The target is a CHY-type domain-containing protein, possibly a single domain of it.

Target sequence: MTNSPDRSGPSASGETRTTRPPEADSRFTVPLRGVDVDAETRCAHWHSAVDIVALRCGCCDAFYPCASCHEATVGRAFTPWPLARADEPAVLCGACRTLLTPGAYLASGDACPSCGAAFNPGCRAHRGLYFEAPEASGDRAVAAPGS

Starting minibinder sequence: QPESYWLEMIKARGNKEKVREYFNLAVEHFKKPPVGIGDAIESFYYYYKYAKGEKEITAEELAEEVIKRIPEHLKKFTKKEIIRFSKEVMLWAQ

The two are predicted to dock like this:
Amino acid sequence: MTNSPDRSGPSASGETRTTRPPEADSRFTVPLRGVDVDAETRCAHWHSAVDIVALRCGCCDAFYPCASCHEATVGRAFTPWPLARADEPAVLCGACRTLLTPGAYLASGDACPSCGAAFNPGCRAHRGLYFEAPEASGDRAVAAPGS
Amino acid sequence: QPESYWLEMIKARGNKEKVREYFNLAVEHFKKPPVGIGDAIESFYYYYKYAKGEKEITAEELAEEVIKRIPEHLKKFTKKEIIRFSKEVMLWAQ
Repeated sequence: MTNSPDRSGPSASGETRTTRPPEADSRFTVPLRGVDVDAETRCAHWHSAVDIVALRCGCCDAFYPCASCHEATVGRAFTPWPLARADEPAVLCGACRTLLTPGAYLASGDACPSCGAAFNPGCRAHRGLYFEAPEASGDRAVAAPGS
Repeated sequence: QPESYWLEMIKARGNKEKVREYFNLAVEHFKKPPVGIGDAIESFYYYYKYAKGEKEITAEELAEEVIKRIPEHLKKFTKKEIIRFSKEVMLWAQ
């Protein structure tokens, strides 16, 4: 008797309907969303052997394999994880499920500090997309004089 | 079998024949899921950069090269999306 069309609205018209944004992926202990996500957090956008990190978005309380997965799922650009919350985990290693702070990830040398699995160096190279950076110059109030 | 052909192209930069060999292998690899659209774009980008390299390629030109060889499982991405992803790859790969 449940033959009603419960396959989430009629979004089968050429959009990225493989995204099912309301539900977190049950394979993970943290909220994780994306497009065609595998067990090691690869996705439809990035699927090489080293594409095994997922990143926590500053605009929502969930992890995404990449910024494009966030945009496909939520409909807006990925927000860098805020500097004020840098002590919280914001990176998931897809190989061993260890959670890392931005600092631990950035210091890792493109490998998981827990399991040794190699990470895509491009993800760390694009840190400004994923983590709010302290102001190096300009008008951001970086520190009081005398730091 | 290398795990990522575009990484092998980076390692082989300076040897155009080897880069071309890895690119040809990457094209065969793209025909089978699960290969991501970003992997395909990166493979074309590094082939262009290290084997063709005659002029700077634009994101629109890179997207056209990818679309010419896009396998069926990646046709879910529109041309507009592939251009956007190409801009992202070129920014990140620098």

All structures and binding effects described here are computational predictions, not measurements.

Round 1 tests P34Q+D39Q. The binder's loop residue Pro34 rests against target His47, while its Asp39, in helix 3, contacts His47 and hydrogen-bonds to the target backbone at His47 and Ser48. The variant is predicted to bind worse than the starting design, which remains the reference. It cannot be placed reliably, though disturbing two contacts with His47 is a plausible cause.

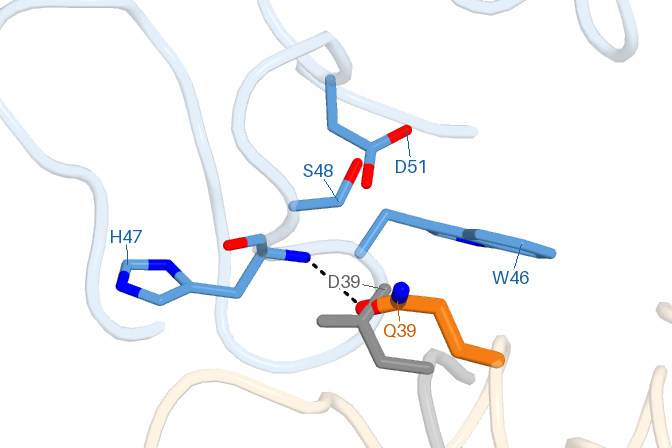
D39Q is shown with the old side chain gray, the new one orange, and target Trp46, His47, Ser48 and Asp51 blue. The close-ups each come from a single predicted structure, whose polar contacts are dashed; the description keeps to bonds found in a majority of the models.

Round 2 introduces G36D+E42Q+F85P. In the binder, loop residue Gly36 skims target Ala44 through His47, Glu42 (helix 3) contacts target Trp46, and Phe85 (helix 6) lies against target His45. The combination is computed to be unfavorable. Its binding geometry is uncertain, but proline may distort helix 6 as well as remove an aromatic contact.

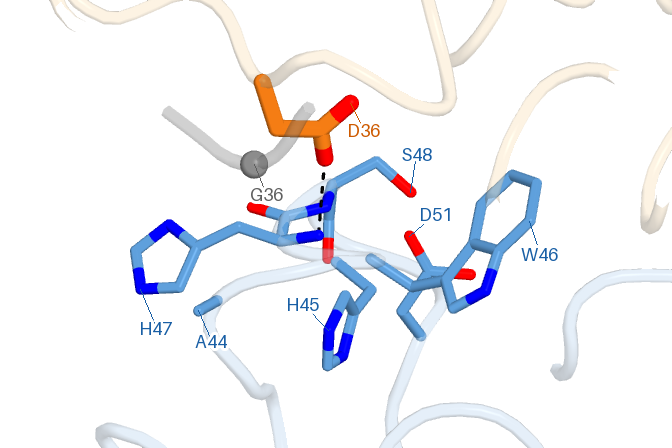
G36D appears beside target Ala44, His45, Trp46 and His47.

In round 3, E3L+D39P replaces binder Glu3, a loop residue touching target Ala49, and the backbone-binding Asp39. A weaker binder is expected. No dependable pose emerges; proline could not reproduce the aspartate's hydrogen bonds, which may contribute.

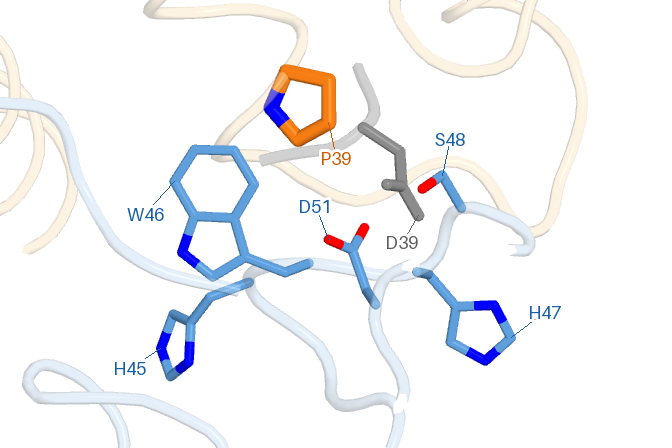
D39P is drawn with target Trp46, His47, Ser48 and Asp51.

Round 4, P34H+R84H, changes the binder proline beside target His47 and the helix 6 arginine that forms a salt bridge with target Glu71. The pair is predicted to destabilize the complex. The new contacts are unresolved, although a mostly neutral histidine would probably be a poorer partner for glutamate.

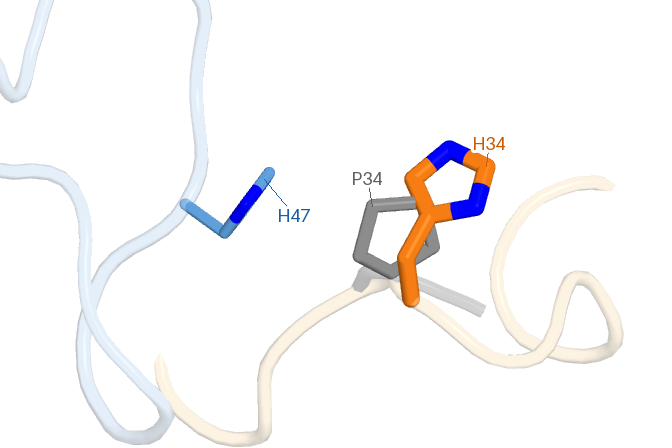
P34H is overlaid on the reference pose near target His47.

Round 5 applies D39L+E42W to binder helix 3, where Asp39 bonds to the target backbone and Glu42 meets target Trp46. These mutations are expected to reduce affinity. The variant has no trustworthy placement, so leucine's lack of side-chain hydrogen bonds and tryptophan's bulk are only candidate explanations.

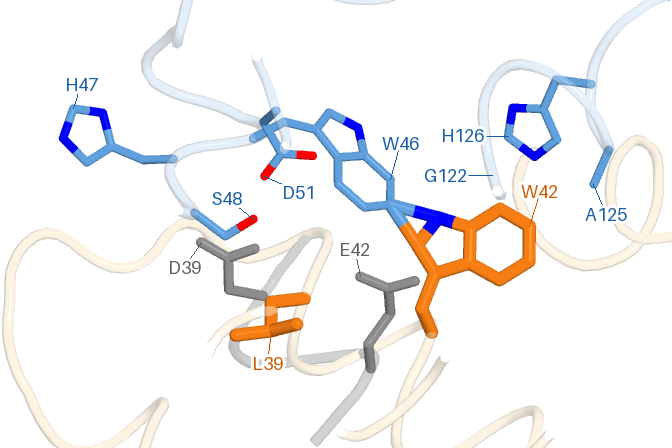
D39L+E42W is shown among target Trp46, His47, Ser48 and His126.

Round 6 combines P34N+E81H. Binder Pro34 touches target His47, whereas binder Glu81, in helix 6, has no lasting target contact. Binding is predicted to be worse. The pose is again uncertain; losing proline's rigid ring may loosen the loop.

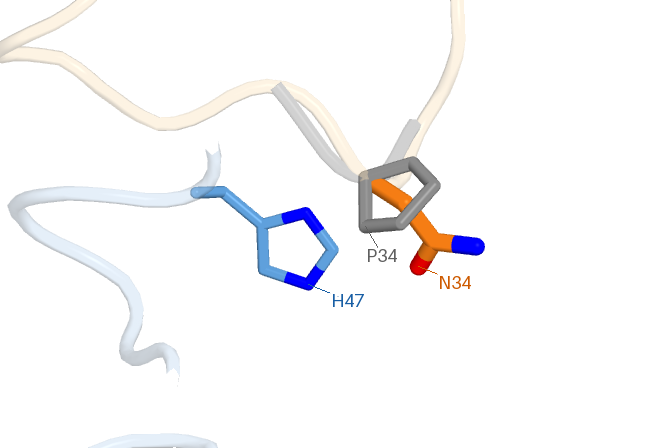
P34N appears next to target His47.

Round 7 makes G38Y+K76I. Binder Gly38, in helix 3, shares a backbone hydrogen bond with target His45, and binder Lys76, in helix 5, forms a salt bridge with target Asp36. The variant is predicted to bind far better and becomes the reference. Tyr38 keeps the backbone bond, lays its ring against target His45 and Trp46, and hydrogen-bonds to target Ser68. Ile76 gives up the salt bridge and only grazes target Val35, Asp36 and Ala44. As the pose shifts, binder Trp92 reaches target Ala143 but loses its backbone hydrogen bond to His126, and binder Val89 leaves Trp46. Tyrosine probably helps by filling space that glycine leaves empty, although neither mutation is tested alone.

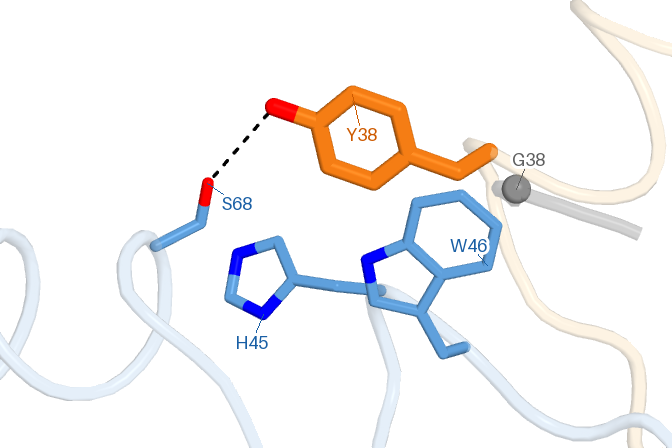
G38Y is drawn with target His45, Trp46 and Ser68.

Round 8 tests R13A+R84E. The binder's loop residue Arg13 makes no consistent target contact, and its Arg84 now only brushes target Glu71. The change is computed to be strongly unfavorable. No reliable structure results, but repulsion between the new glutamate and Glu71 is a reasonable suspicion.

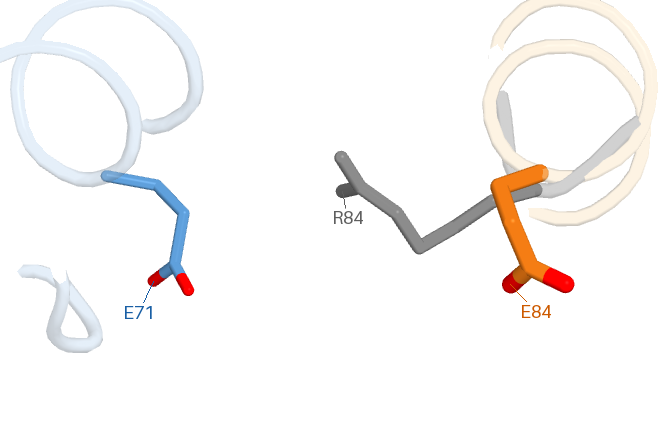
R84E is shown near target Glu71.

In round 9, G36Y+D39F replaces binder Gly36, lightly touching target Cys43 through His47, and binder Asp39, still bonded to the His47 and Ser48 backbone. A much weaker binder is expected. Its contacts cannot be assigned; two large rings may crowd this close approach while sacrificing hydrogen bonds.

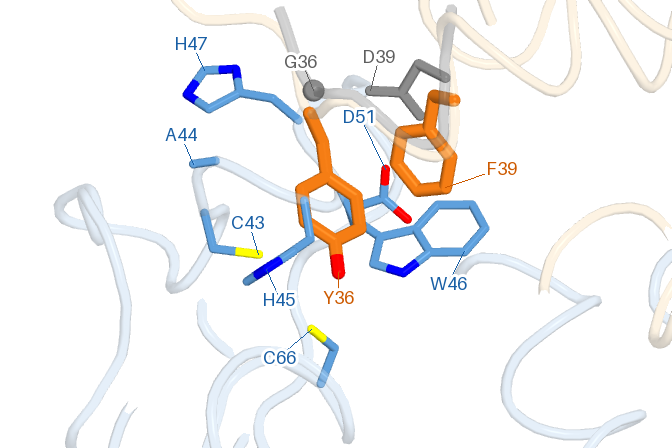
G36Y+D39F is overlaid on the reference pose beside target Cys43 through His47.

Round 10, D39Y+F77N, alters the same aspartate and binder Phe77, a loop residue lying against target Ala44 and His45. It is predicted to destabilize the complex greatly. With the pose undetermined, the inferred cost is the loss of both a polar anchor and a nonpolar contact.

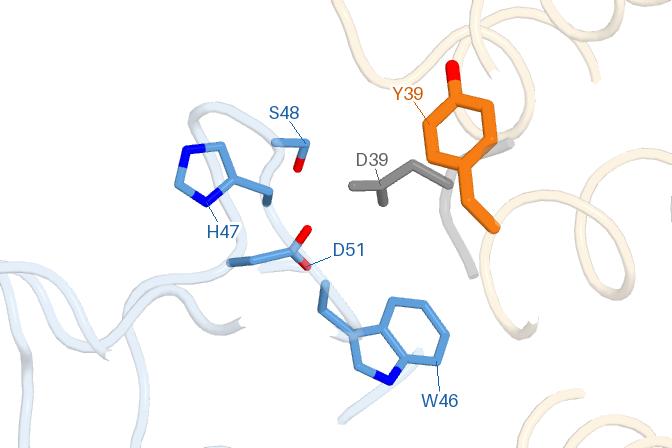
D39Y appears with target Trp46, His47, Ser48 and Asp51.

Round 11 introduces P2A+I10E+E42F. Binder Pro2 (loop) and Ile10 (helix 1) lack steady target contacts, while binder Glu42 adjoins target Trp46. The set is expected to enhance affinity and is carried forward. Phe42 contacts both Trp46 and target Ala144, Ala2 grazes target Val50, and Glu10 finds no regular partner. Meanwhile, binder Asp39 loses its bond to target Ser48, and binder Trp92 parts from target His126. A phenyl ring likely suits the nonpolar Trp46 and Ala144 surface better than a carboxylate does, though its contribution is not isolated.

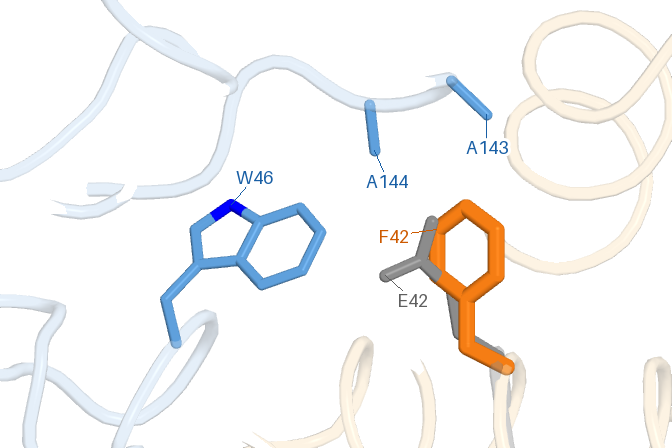
E42F is shown with target Trp46, Ala143 and Ala144, the old binder laid onto the new pose.

Round 12 makes S4N+V35P in the binder's loops, where Ser4 lightly touches target Ser48 and Val50, and Val35 brushes target Ala44 and His47. The variant is predicted to bind worse than the reference. Asn4 settles against Ser48, Pro35 retains only a faint His47 contact, and the pose moves. Proline may constrain the loop awkwardly, but the contacts offer no clear explanation.

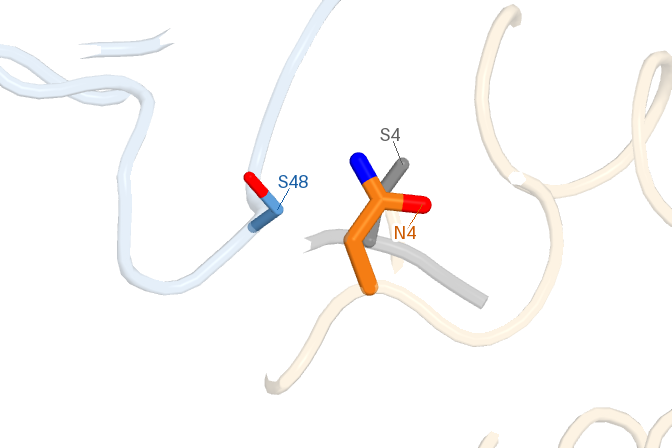
S4N is drawn beside target Ser48.

Round 13 tests K18R+R84K. Neither binder Lys18, in helix 2, nor binder Arg84 holds a persistent target contact in the reference. The exchange is predicted to stabilize the complex, and both mutations are kept. Lys84 forms a salt bridge with target Glu71, while Arg18 has no steady target partner. The restored charge pair is the likely reason, perhaps because lysine's shorter reach fits this pose.

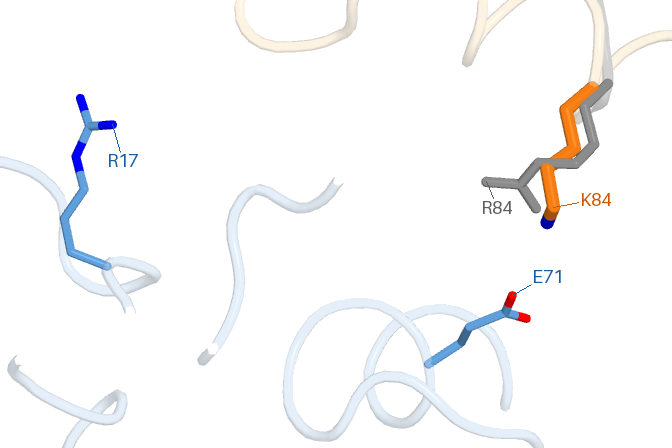
R84K appears with target Arg17 and Glu71.

In round 14, E3T+D39E changes binder Glu3, now against target Val50, and binder Asp39, which contacts target Trp46 and bonds to the His47 backbone near the like-charged Asp51. The result is computed to be unfavorable. Thr3 loses the Val50 contact. Glu39 touches target His47 and Ser48 and bonds to both backbones, but leaves Trp46 and remains near Asp51. The lost packing may outweigh the added hydrogen bonding.

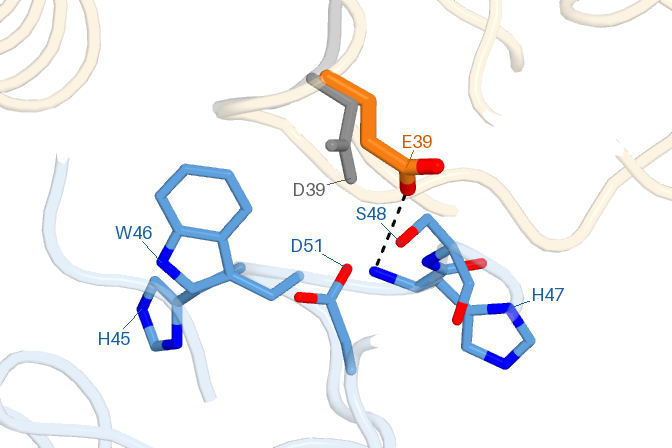
D39E is shown among target Trp46, His47, Ser48 and Asp51.

Round 15 applies I76N+F77S. Binder Ile76 skims target Val35, Asp36 and Ala44, and binder Phe77 covers target Ala44 and His45. The pair is expected to reduce affinity. In a shifted pose, Asn76 hydrogen-bonds to Asp36 and binder Leu7 meets target Pro121, but Ser77 has no stable contact. These gains apparently fail to replace the phenyl ring.

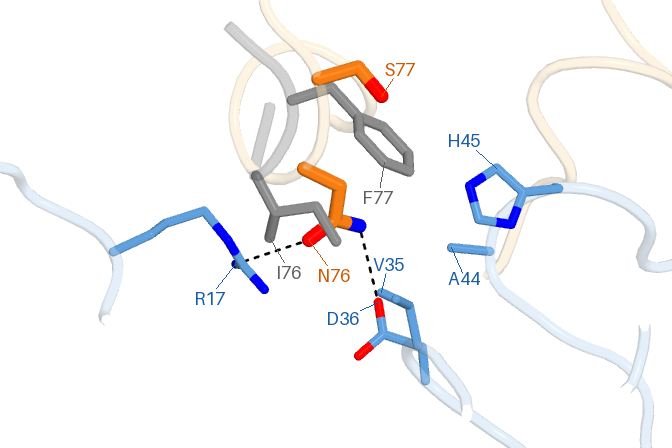
I76N+F77S is drawn with target Val35, Asp36, Ala44 and His45.

Round 16, F42V+F77K, replaces two binder rings: Phe42, against target Trp46, Ala143 and Ala144, and Phe77, against target Ala44 and His45. Binding is predicted to be far worse. Val42 scarcely reaches Trp46, and Lys77 makes no lasting contact. The binder repositions, bringing its Trp6 to target Val50 and Asn120 and its Asp39 against target His47. Losing aromatic cover on both His45 and Trp46 probably explains the large effect.

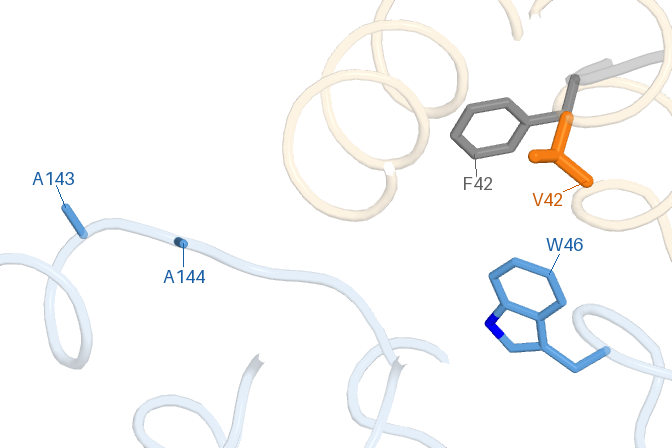
F42V appears beside target Trp46, Ala143 and Ala144.

Round 17 combines D39S+W92M. Binder Asp39 engages target Trp46 and the His47 backbone, and binder Trp92, in helix 6, rests on target Trp46, Ala144 and Pro145. The variant is expected to be a much weaker binder. It lacks a dependable pose; serine may be too short for the backbone bond, and methionine cannot match tryptophan's broad face.

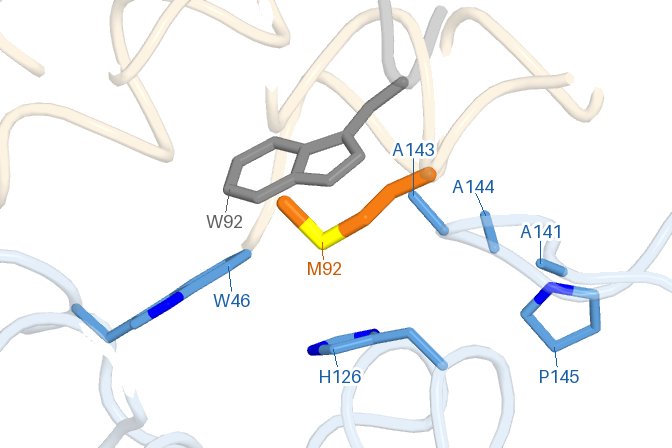
W92M is shown with target Trp46, Ala143, Ala144 and Pro145.

The best design overall comes from round 13. It carries P2A+I10E+K18R+G38Y+E42F+K76I+R84K, has a confidently modelled interface, and is predicted to bind far better than the starting design.

Final sequence: QAESYWLEMEKARGNKERVREYFNLAVEHFKKPPVGIYDAIFSFYYYYKYAKGEKEITAEELAEEVIKRIPEHLKIFTKKEIIKFSKEVMLWAQ

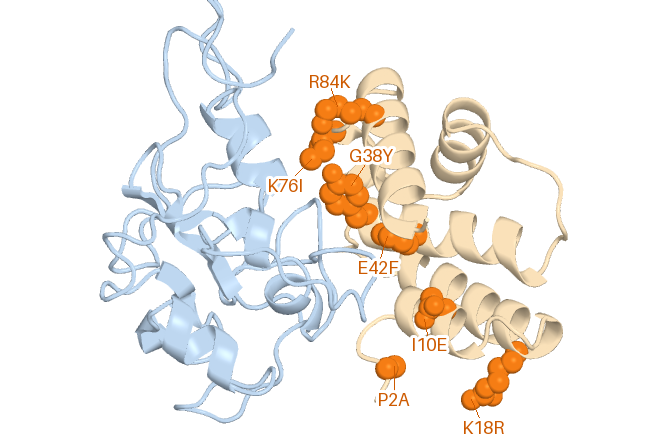
The final complex shows the target in pale blue, the binder in pale orange, and side chains that differ from the start as orange spheres.

The predictions favor a binder that surrounds target His45 and Trp46 with aromatic side chains. Binder Phe77 and Phe85 flank His45, while binder Trp6, Phe42 and Trp92 link Trp46 to the nonpolar patch around target Ala144. Binder Tyr38 spans both target rings and adds a hydrogen bond to target Ser68. Polar contacts appear to align this arrangement: the backbone of binder Ile37 and Tyr38 pairs with that of target Ala44 and His45, binder Asp39 bonds to the His47 backbone, and binder Lys84 meets target Glu71. Binder Pro34 and Glu3 add packing against target His47 and Val50, respectively.

Because mutations always come in groups, preferences at single positions remain inferences. The predictions favor keeping binder Pro34 and Asp39, the latter despite nearby target Asp51, since every variant replacing either fares worse. They disfavor larger residues at binder position 36, proline at 85, an acidic residue at 84, and the loss of aromatic rings at 42, 77 or 92.